The target was a bacterial methyltransferase family protein, possibly a single domain of it.

Target sequence: MPAPHWFFRFMYDRESAAWERRRDESEQRELVGRTVDELANVVAPPGPVADLGCGPGAHALALALRGYDVVGVDGSPRMVEVARTRAARDEIAVRFDVHDVGAPLRFGDASLGGVLAVLVLQHLAHPAAFIAEIRRCLRPGGHLLITAPARSSTPVTSPNLYWRLRATCYHLVPGVIHFYDTYSLPRLIEGQGLTVVACKGEPGRVSVLARA

Starting nanobody, numbered sequentially along the chain: QVQLQESGGGLVQAGGSLRLSCTTSGFTFGPYVMSWFRQAPGEEREFVGEINYRGTYTRYADSVKGRFTISRDNAKNTFYLQMNSLKTEDTAVYYCARRRPFVPGDSPRDRYDPWGQGTQVTVSS

This is the structural model for those sequences.
Amino acid sequence: MPAPHWFFRFMYDRESAAWERRRDESEQRELVGRTVDELANVVAPPGPVADLGCGPGAHALALALRGYDVVGVDGSPRMVEVARTRAARDEIAVRFDVHDVGAPLRFGDASLGGVLAVLVLQHLAHPAAFIAEIRRCLRPGGHLLITAPARSSTPVTSPNLYWRLRATCYHLVPGVIHFYDTYSLPRLIEGQGLTVVACKGEPGRVSVLARA
Amino acid sequence: QVQLQESGGGLVQAGGSLRLSCTTSGFTFGPYVMSWFRQAPGEEREFVGEINYRGTYTRYADSVKGRFTISRDNAKNTFYLQMNSLKTEDTAVYYCARRRPFVPGDSPRDRYDPWGQGTQVTVSS
């Protein structure tokens, strides 16, 4: 029985209010800042930039503080409410929309200068379709910065083995998180017509910067 | 409805300085990026620079970097353009504008609303 995306969304929704309570703001602010700076190095303000799967809005707010036109999008109404409350508290103008990022995105063709997708890909039933939608929304020369979870102690020695195991686990064990590595994530992205500019592996996560 | 009004323009000799102000009558001045543009006779409006609400982000056109400084006083609903080392090519009508929050489906050309009425700056040699 596959674990459907509503299950991951249900778990995400139940934890939305706890995000503010469980995070050390100074440590997370520093990580958020480094992440958005990677996109900021290649996307000129004002963008515009979409933060897909924005959660409580930390990255969207950090991008807005750097002068970008930002839209944060998340499938969780509770997370969007947290994001809007945080934006109002901090006096930062950012639009947040409730929308399933696994569904077709509500942006026009070639309308975005940049897309940020931090730790959202692992929840999607159709990750290739998600990347294809991002490609459609990006203008020529626009950039995607995407991060996904990686097994911190399990380097992939065979790229095909990881994909086979992931597909099997995803469909048979509820709650299985889709893991990526420095081989599988760039390959997924290039398969949808984006050019990988950089790929970085860190403990527990992999990040790819790609250009349309 | 937000209304923008520029002031501080005038005649100045090359090498001199001016400080322009942009004031709003509305309490929705808020946490928006505010921008300066200028338009010389017979030319299109050109970007000069901008600042976010908290002052943590500024950006300037290459032609004015190092000479112009933007600041804002949120308590007074006012933001400023300090123009130093003025050149005759800086002669223009200067406008302030609010950068609109991005909305999916917006025309890329409608990124600024409202605009001020403009103030003339004339730099004599």

None of these binders was made or assayed, so all structures and outcomes are predictions.

The first variant, with tyrosine in place of Pro104 in the binder's CDR3, was disfavored by the calculation relative to the starting design. The proline had rested against target Val71 and Phe107, whereas the tyrosine variant could not be placed reliably on the target. Added bulk or lost loop rigidity may have been responsible. The starting design was retained.

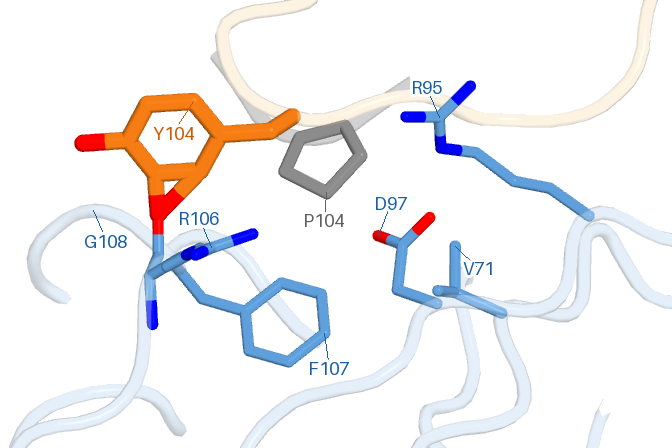
Tyrosine in place of Pro104 near target Val71 and Phe107, with the old side chain gray, the new one orange and target residues blue. Only one of the repeated predictions is pictured each time, with dashes for its possible hydrogen bonds; the text goes by what most predictions agree on, which may be fewer bonds.

Arginine in place of Gly30, in CDR1, was predicted to improve binding. Glycine had made no persistent contact, but arginine lay against target Glu91 and formed a salt bridge with it. Binder Pro101 also gained a contact with target Ala93. Pairing a long, positive side chain with an acidic loop residue probably explained the gain, and this variant became the best design so far.

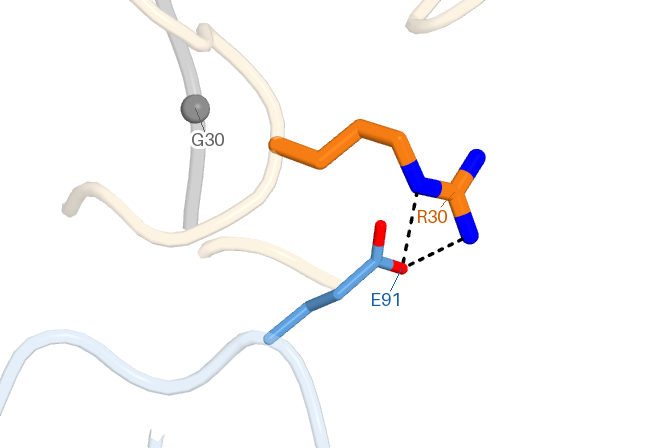
Arginine in place of Gly30, with target Glu91.

With proline in place of Phe102 in CDR3, the nanobody was much less likely to bind, by the model. The phenyl ring had covered a largely nonpolar patch made of target Pro48, Asp69, Val71, Phe107 and Leu112. With proline, no dependable binding arrangement emerged. Proline restricts the backbone and lacks an amide hydrogen, so it may have distorted the loop. Phe102 was kept.

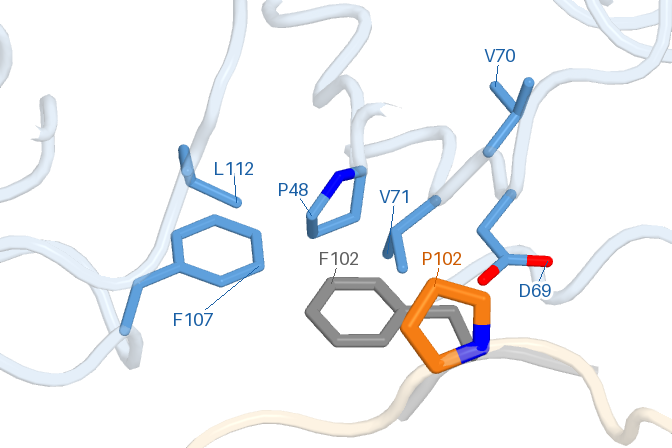
Proline in place of Phe102, with target Pro48, Asp69, Val71, Phe107 and Leu112.

The calculation strongly favored asparagine in place of Val103, also in CDR3. Both side chains lay against target Arg95, while neighboring binder Phe102 gained contact with target Val70 and lost it with Phe107. A polar amide plausibly suited the charged arginine better than a branched hydrocarbon did, although these small contact changes did not explain the size of the effect. Asn103 was carried forward with Arg30.

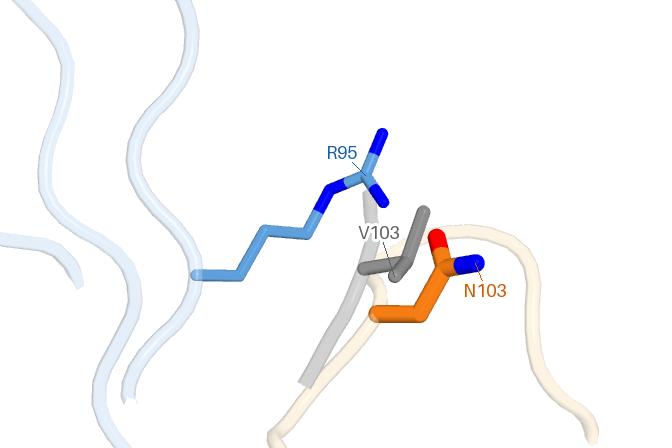
Asparagine in place of Val103, with target Arg95.

Leucine in place of Phe102 left predicted binding about level with the best design so far. Leucine preserved the contacts with target Pro48, Asp69, Val70 and Val71 but did not reach Leu112. Elsewhere, binder Asn103 gained a hydrogen bond to target Arg95, and binder Pro104 met target Arg106. An aromatic ring thus appeared unnecessary here, but the swap offered no advantage and was not adopted.

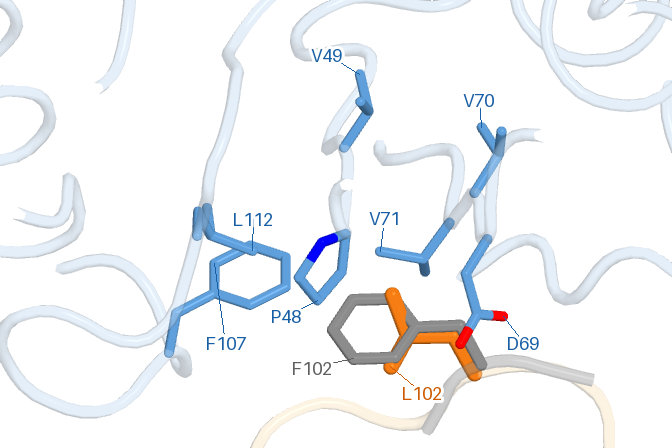
Leucine in place of Phe102, with target Pro48, Asp69, Val70, Val71 and Leu112.

Serine in place of Phe102 was neither favored nor disfavored by the calculation. The ring's broad packing gave way to glancing contact with target Asp69, Val71 and Arg95. New contacts may have compensated: binder Arg54 hydrogen-bonded to the backbone of target Glu91, and binder Pro101 and Pro104 met target Arg95 and Pro48, respectively. However, binder Pro31 lost its packing against target Ala93, and binder Arg99 its salt bridge with target Asp69. Tolerance of serine suggested that proline's penalty had come from backbone geometry more than from removal of the ring. Phe102 stayed.

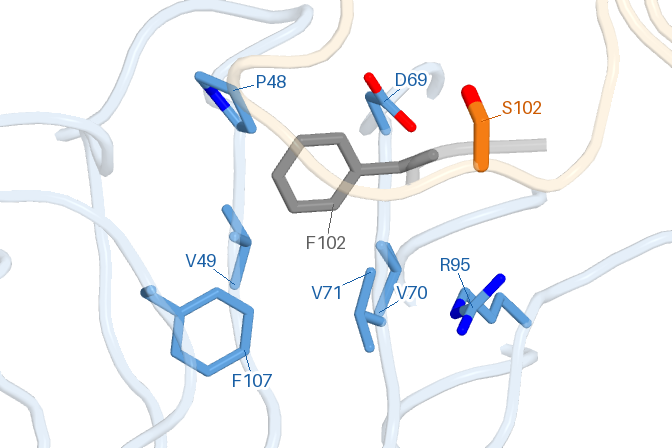
Serine in place of Phe102, with target Pro48, Asp69, Val71 and Arg95.

Histidine in place of Arg99, in CDR3, was predicted to impair binding severely. Arginine had formed a salt bridge with target Asp69, and the histidine variant had no well-defined position on the target. Histidine is shorter and mostly uncharged at neutral pH, so it probably could not sustain that pairing. The swap was discarded.

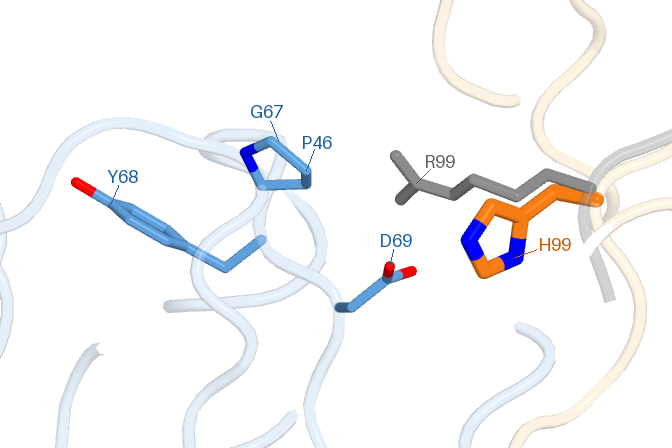
Histidine in place of Arg99, with the variant overlaid on the earlier design's pose beside target Gly67, Tyr68 and Asp69.

A variant with valine in place of Pro31, in CDR1, was far inferior by the score. Proline had fitted against target Glu91, Ile92 and Ala93, with a hydrogen bond between its backbone and that of Ala93. Valine kept the bond but packed only against Glu91. Hydrogen bonds gained from binder Arg99 to the target Gly67 backbone and from binder Asn103 to target Arg95 apparently could not offset the loss of the ring's close fit. Pro31 was retained.

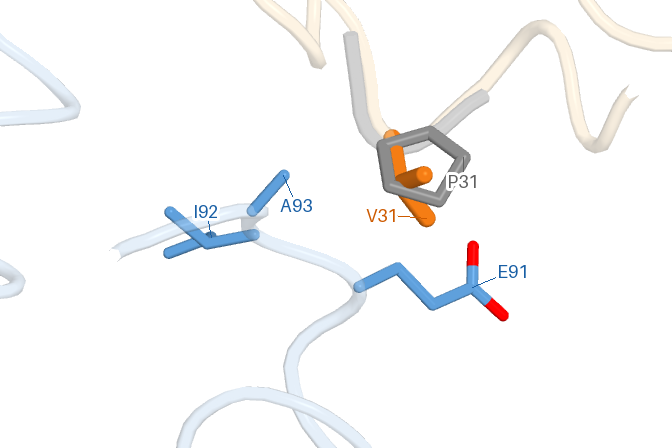
Valine in place of Pro31, with target Glu91, Ile92 and Ala93.

Lysine in place of Tyr53, in CDR2, made binding much less likely, by the model. In the best design so far, tyrosine lay against Ala64 and Leu65 of a target helix and Ile92 of a nearby loop. The lysine variant yielded no trustworthy complex. A positive charge may have been costly against this nonpolar surface, and the swap was dropped.

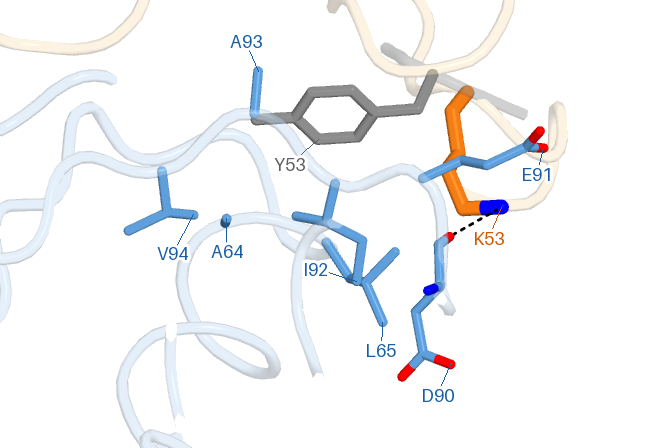
Lysine in place of Tyr53, with target Ala64, Leu65 and Ile92.

Predicted binding was essentially unchanged with lysine in place of Arg111 in CDR3. Each side chain formed a salt bridge with target Asp69, suggesting that a flexible, positively charged residue sufficed at this position. The design continued with Arg111.

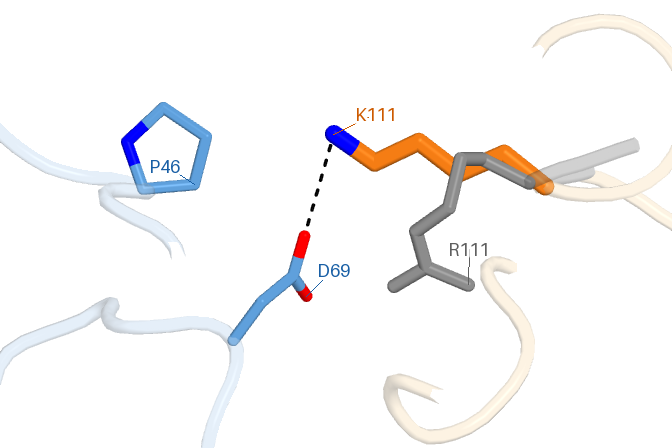
Lysine in place of Arg111, with target Pro46 and Asp69.

Leucine in place of Pro31 was strongly disfavored by the calculation. Leucine still touched target Glu91 but lost the packing against Ile92 and Ala93, along with the backbone hydrogen bond. Binder Tyr32 and Pro101 also parted from target Ala93, and binder Tyr57 from target Pro45. In exchange, binder Tyr53 and Arg99 bonded to the backbones of target Ala93 and Gly67, respectively, and binder Pro104 met target Arg95. Together with the valine result, this implied that hydrophobicity could not substitute for proline's compact, rigid shape. Pro31 again remained.

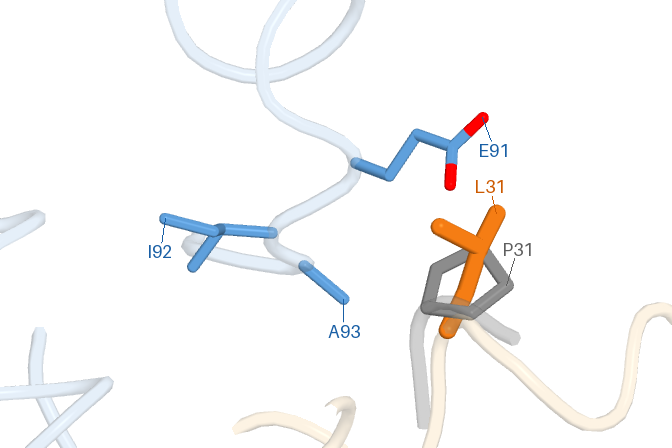
Leucine in place of Pro31, with target Glu91, Ile92 and Ala93.

Glutamine in place of Tyr53 was predicted to improve binding greatly. It kept the contacts with target Leu65 and Ile92 and gave up that with Ala64, while binder Arg99 gained hydrogen bonds to the backbones of target Gly67 and Tyr68. Being slimmer than tyrosine and, unlike lysine, neutral, glutamine may have let the binder settle more closely. This variant, carrying Arg30, Gln53 and Asn103, became the best design so far.

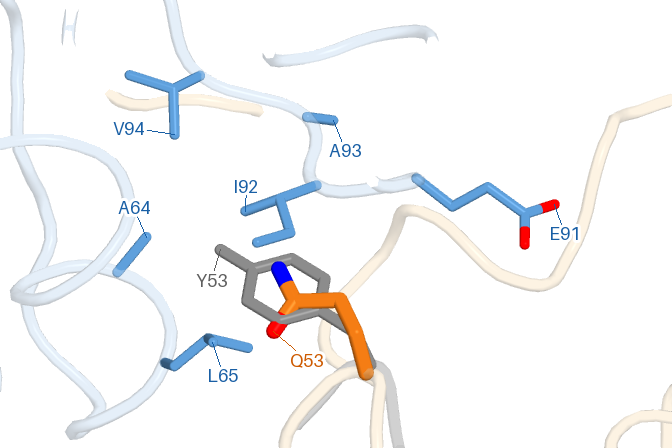
Glutamine in place of Tyr53, with target Ala64, Leu65 and Ile92.

By the score, aspartate in place of Glu50 in CDR2 made little difference. Glutamate had only grazed target Gly67, and the shorter aspartate had no lasting contact, consistent with a peripheral role. Binder Arg59 gained contact with target Pro45, while binder Gln53 lost target Ile92 and binder Arg99 lost its bond to the target Tyr68 backbone. Glu50 was kept.

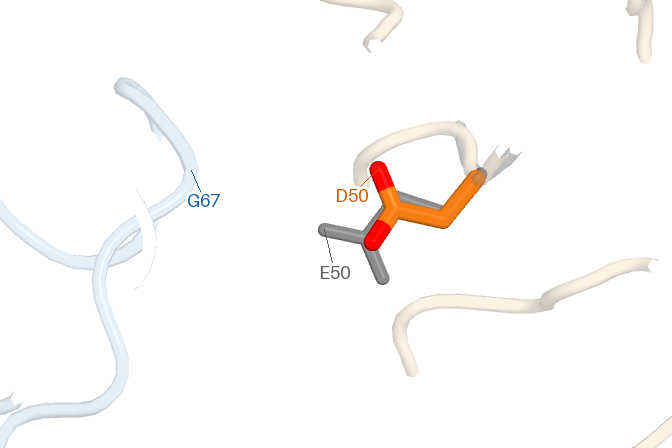
Aspartate in place of Glu50, with target Gly67.

The variant with aspartate in place of Asn103 was about as likely to bind, by the model, as the best design so far. Aspartate stayed against target Arg95 and added a salt bridge to it. The cost of stripping water from the charged groups may have cancelled their attraction, leaving a small polar side chain as the feature that mattered. Asn103 was retained.

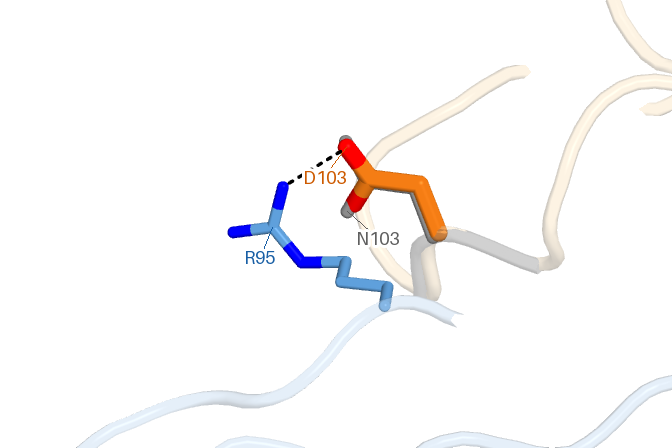
Aspartate in place of Asn103, with target Arg95.

The calculation heavily disfavored valine in place of Gln53. Where glutamine had rested against target Leu65 and Ile92, valine only brushed them, although binder Arg99 gained packing against target Asp69. Valine is nonpolar like that surface, but its short, branched side chain probably lacked the necessary reach. Gln53 stayed in the design.

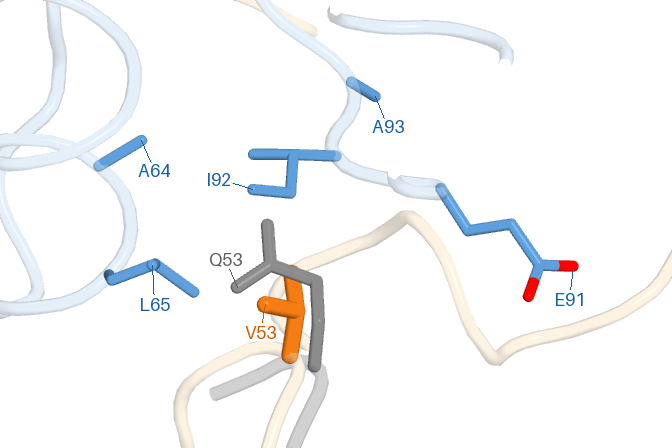
Valine in place of Gln53, with target Leu65 and Ile92.

Isoleucine in place of Arg54, in CDR2, was inferior by the score. Arginine had donated a hydrogen bond to the backbone of target Asp90, whereas isoleucine, whose side chain cannot do so, leaned on target Leu65. Binder Gln53 also lost contact with target Ile92. These losses seemingly outweighed a new contact between binder Arg59 and target Pro45 and a hydrogen bond between binder Asn103 and target Arg95. The swap was not kept.

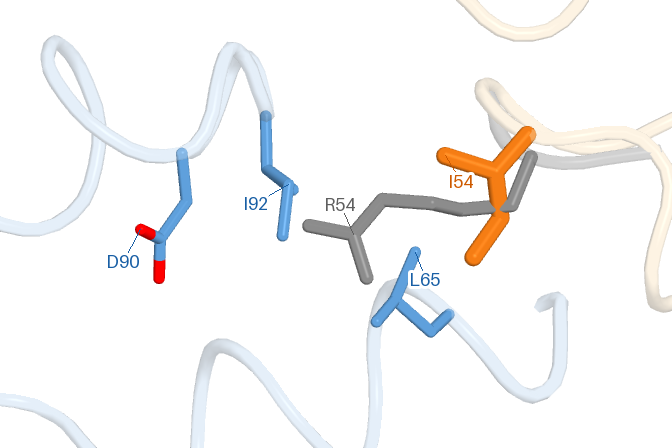
Isoleucine in place of Arg54, with target Leu65, Asp90 and Ile92.

Tyrosine in place of Pro104, now alongside Arg30, Gln53 and Asn103, had no appreciable effect on predicted binding. Proline had touched only target Phe107; tyrosine also reached Arg95, Asp97 and Arg106 and hydrogen-bonded to Asp97. Losses nearby may have balanced this, as binder Phe102 parted from target Val70 and Leu112, and binder Asn103 traded its packing against target Arg95 for a hydrogen bond. The same swap had been disfavored in the starting design, so its effect appeared to depend on the rest of the binder. Pro104 was retained.

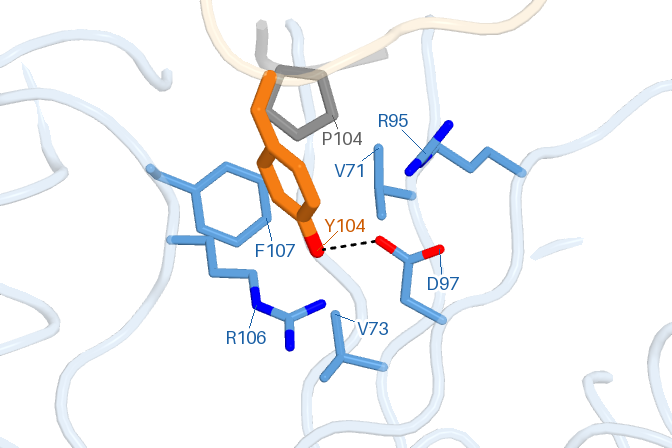
Tyrosine in place of Pro104, with target Arg95, Asp97, Arg106 and Phe107.

The best design overall had arginine in place of Gly30, glutamine in place of Tyr53 and asparagine in place of Val103. It was far superior to the starting design by the score, and its interface was predicted with confidence.

Final sequence: QVQLQESGGGLVQAGGSLRLSCTTSGFTFRPYVMSWFRQAPGEEREFVGEINQRGTYTRYADSVKGRFTISRDNAKNTFYLQMNSLKTEDTAVYYCARRRPFNPGDSPRDRYDPWGQGTQVTVSS

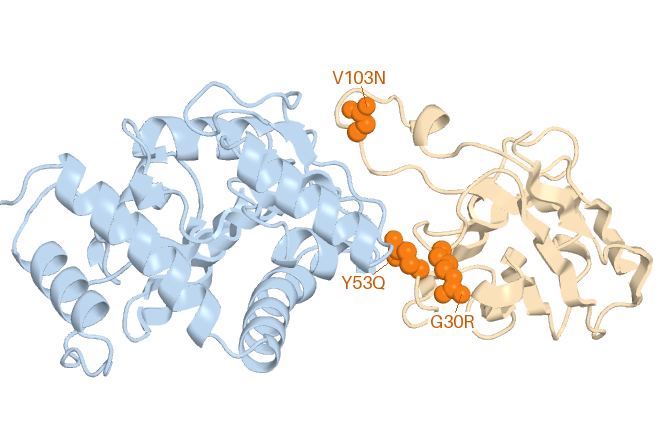
The final complex, with the target pale blue, the binder pale orange and the side chains that differ from the start (Arg30, Gln53 and Asn103) as orange spheres.

Overall, the predictions favored a binder that fitted the target loop from Glu91 to Arg95 and brought positive charge to target Asp69. Along that loop, they preferred arginine at binder position 30 beside target Glu91, proline at 31 against target Ile92 and Ala93, and a small polar residue, asparagine or aspartate, at 103 beside target Arg95. Facing target Asp69, they preferred arginine at binder position 99 and accepted arginine or lysine at 111. In CDR2, they favored slender, neutral glutamine at 53, long enough to reach target Leu65 and Ile92, and arginine at 54 to bond with the target backbone.

Binder position 102 tolerated phenylalanine, leucine or serine, position 50 accepted either acidic residue, and extra contacts at 104 brought no predicted gain. The choices to avoid, by the calculation, were valine or leucine at 31, lysine or valine at 53, isoleucine at 54, histidine at 99 and proline at 102.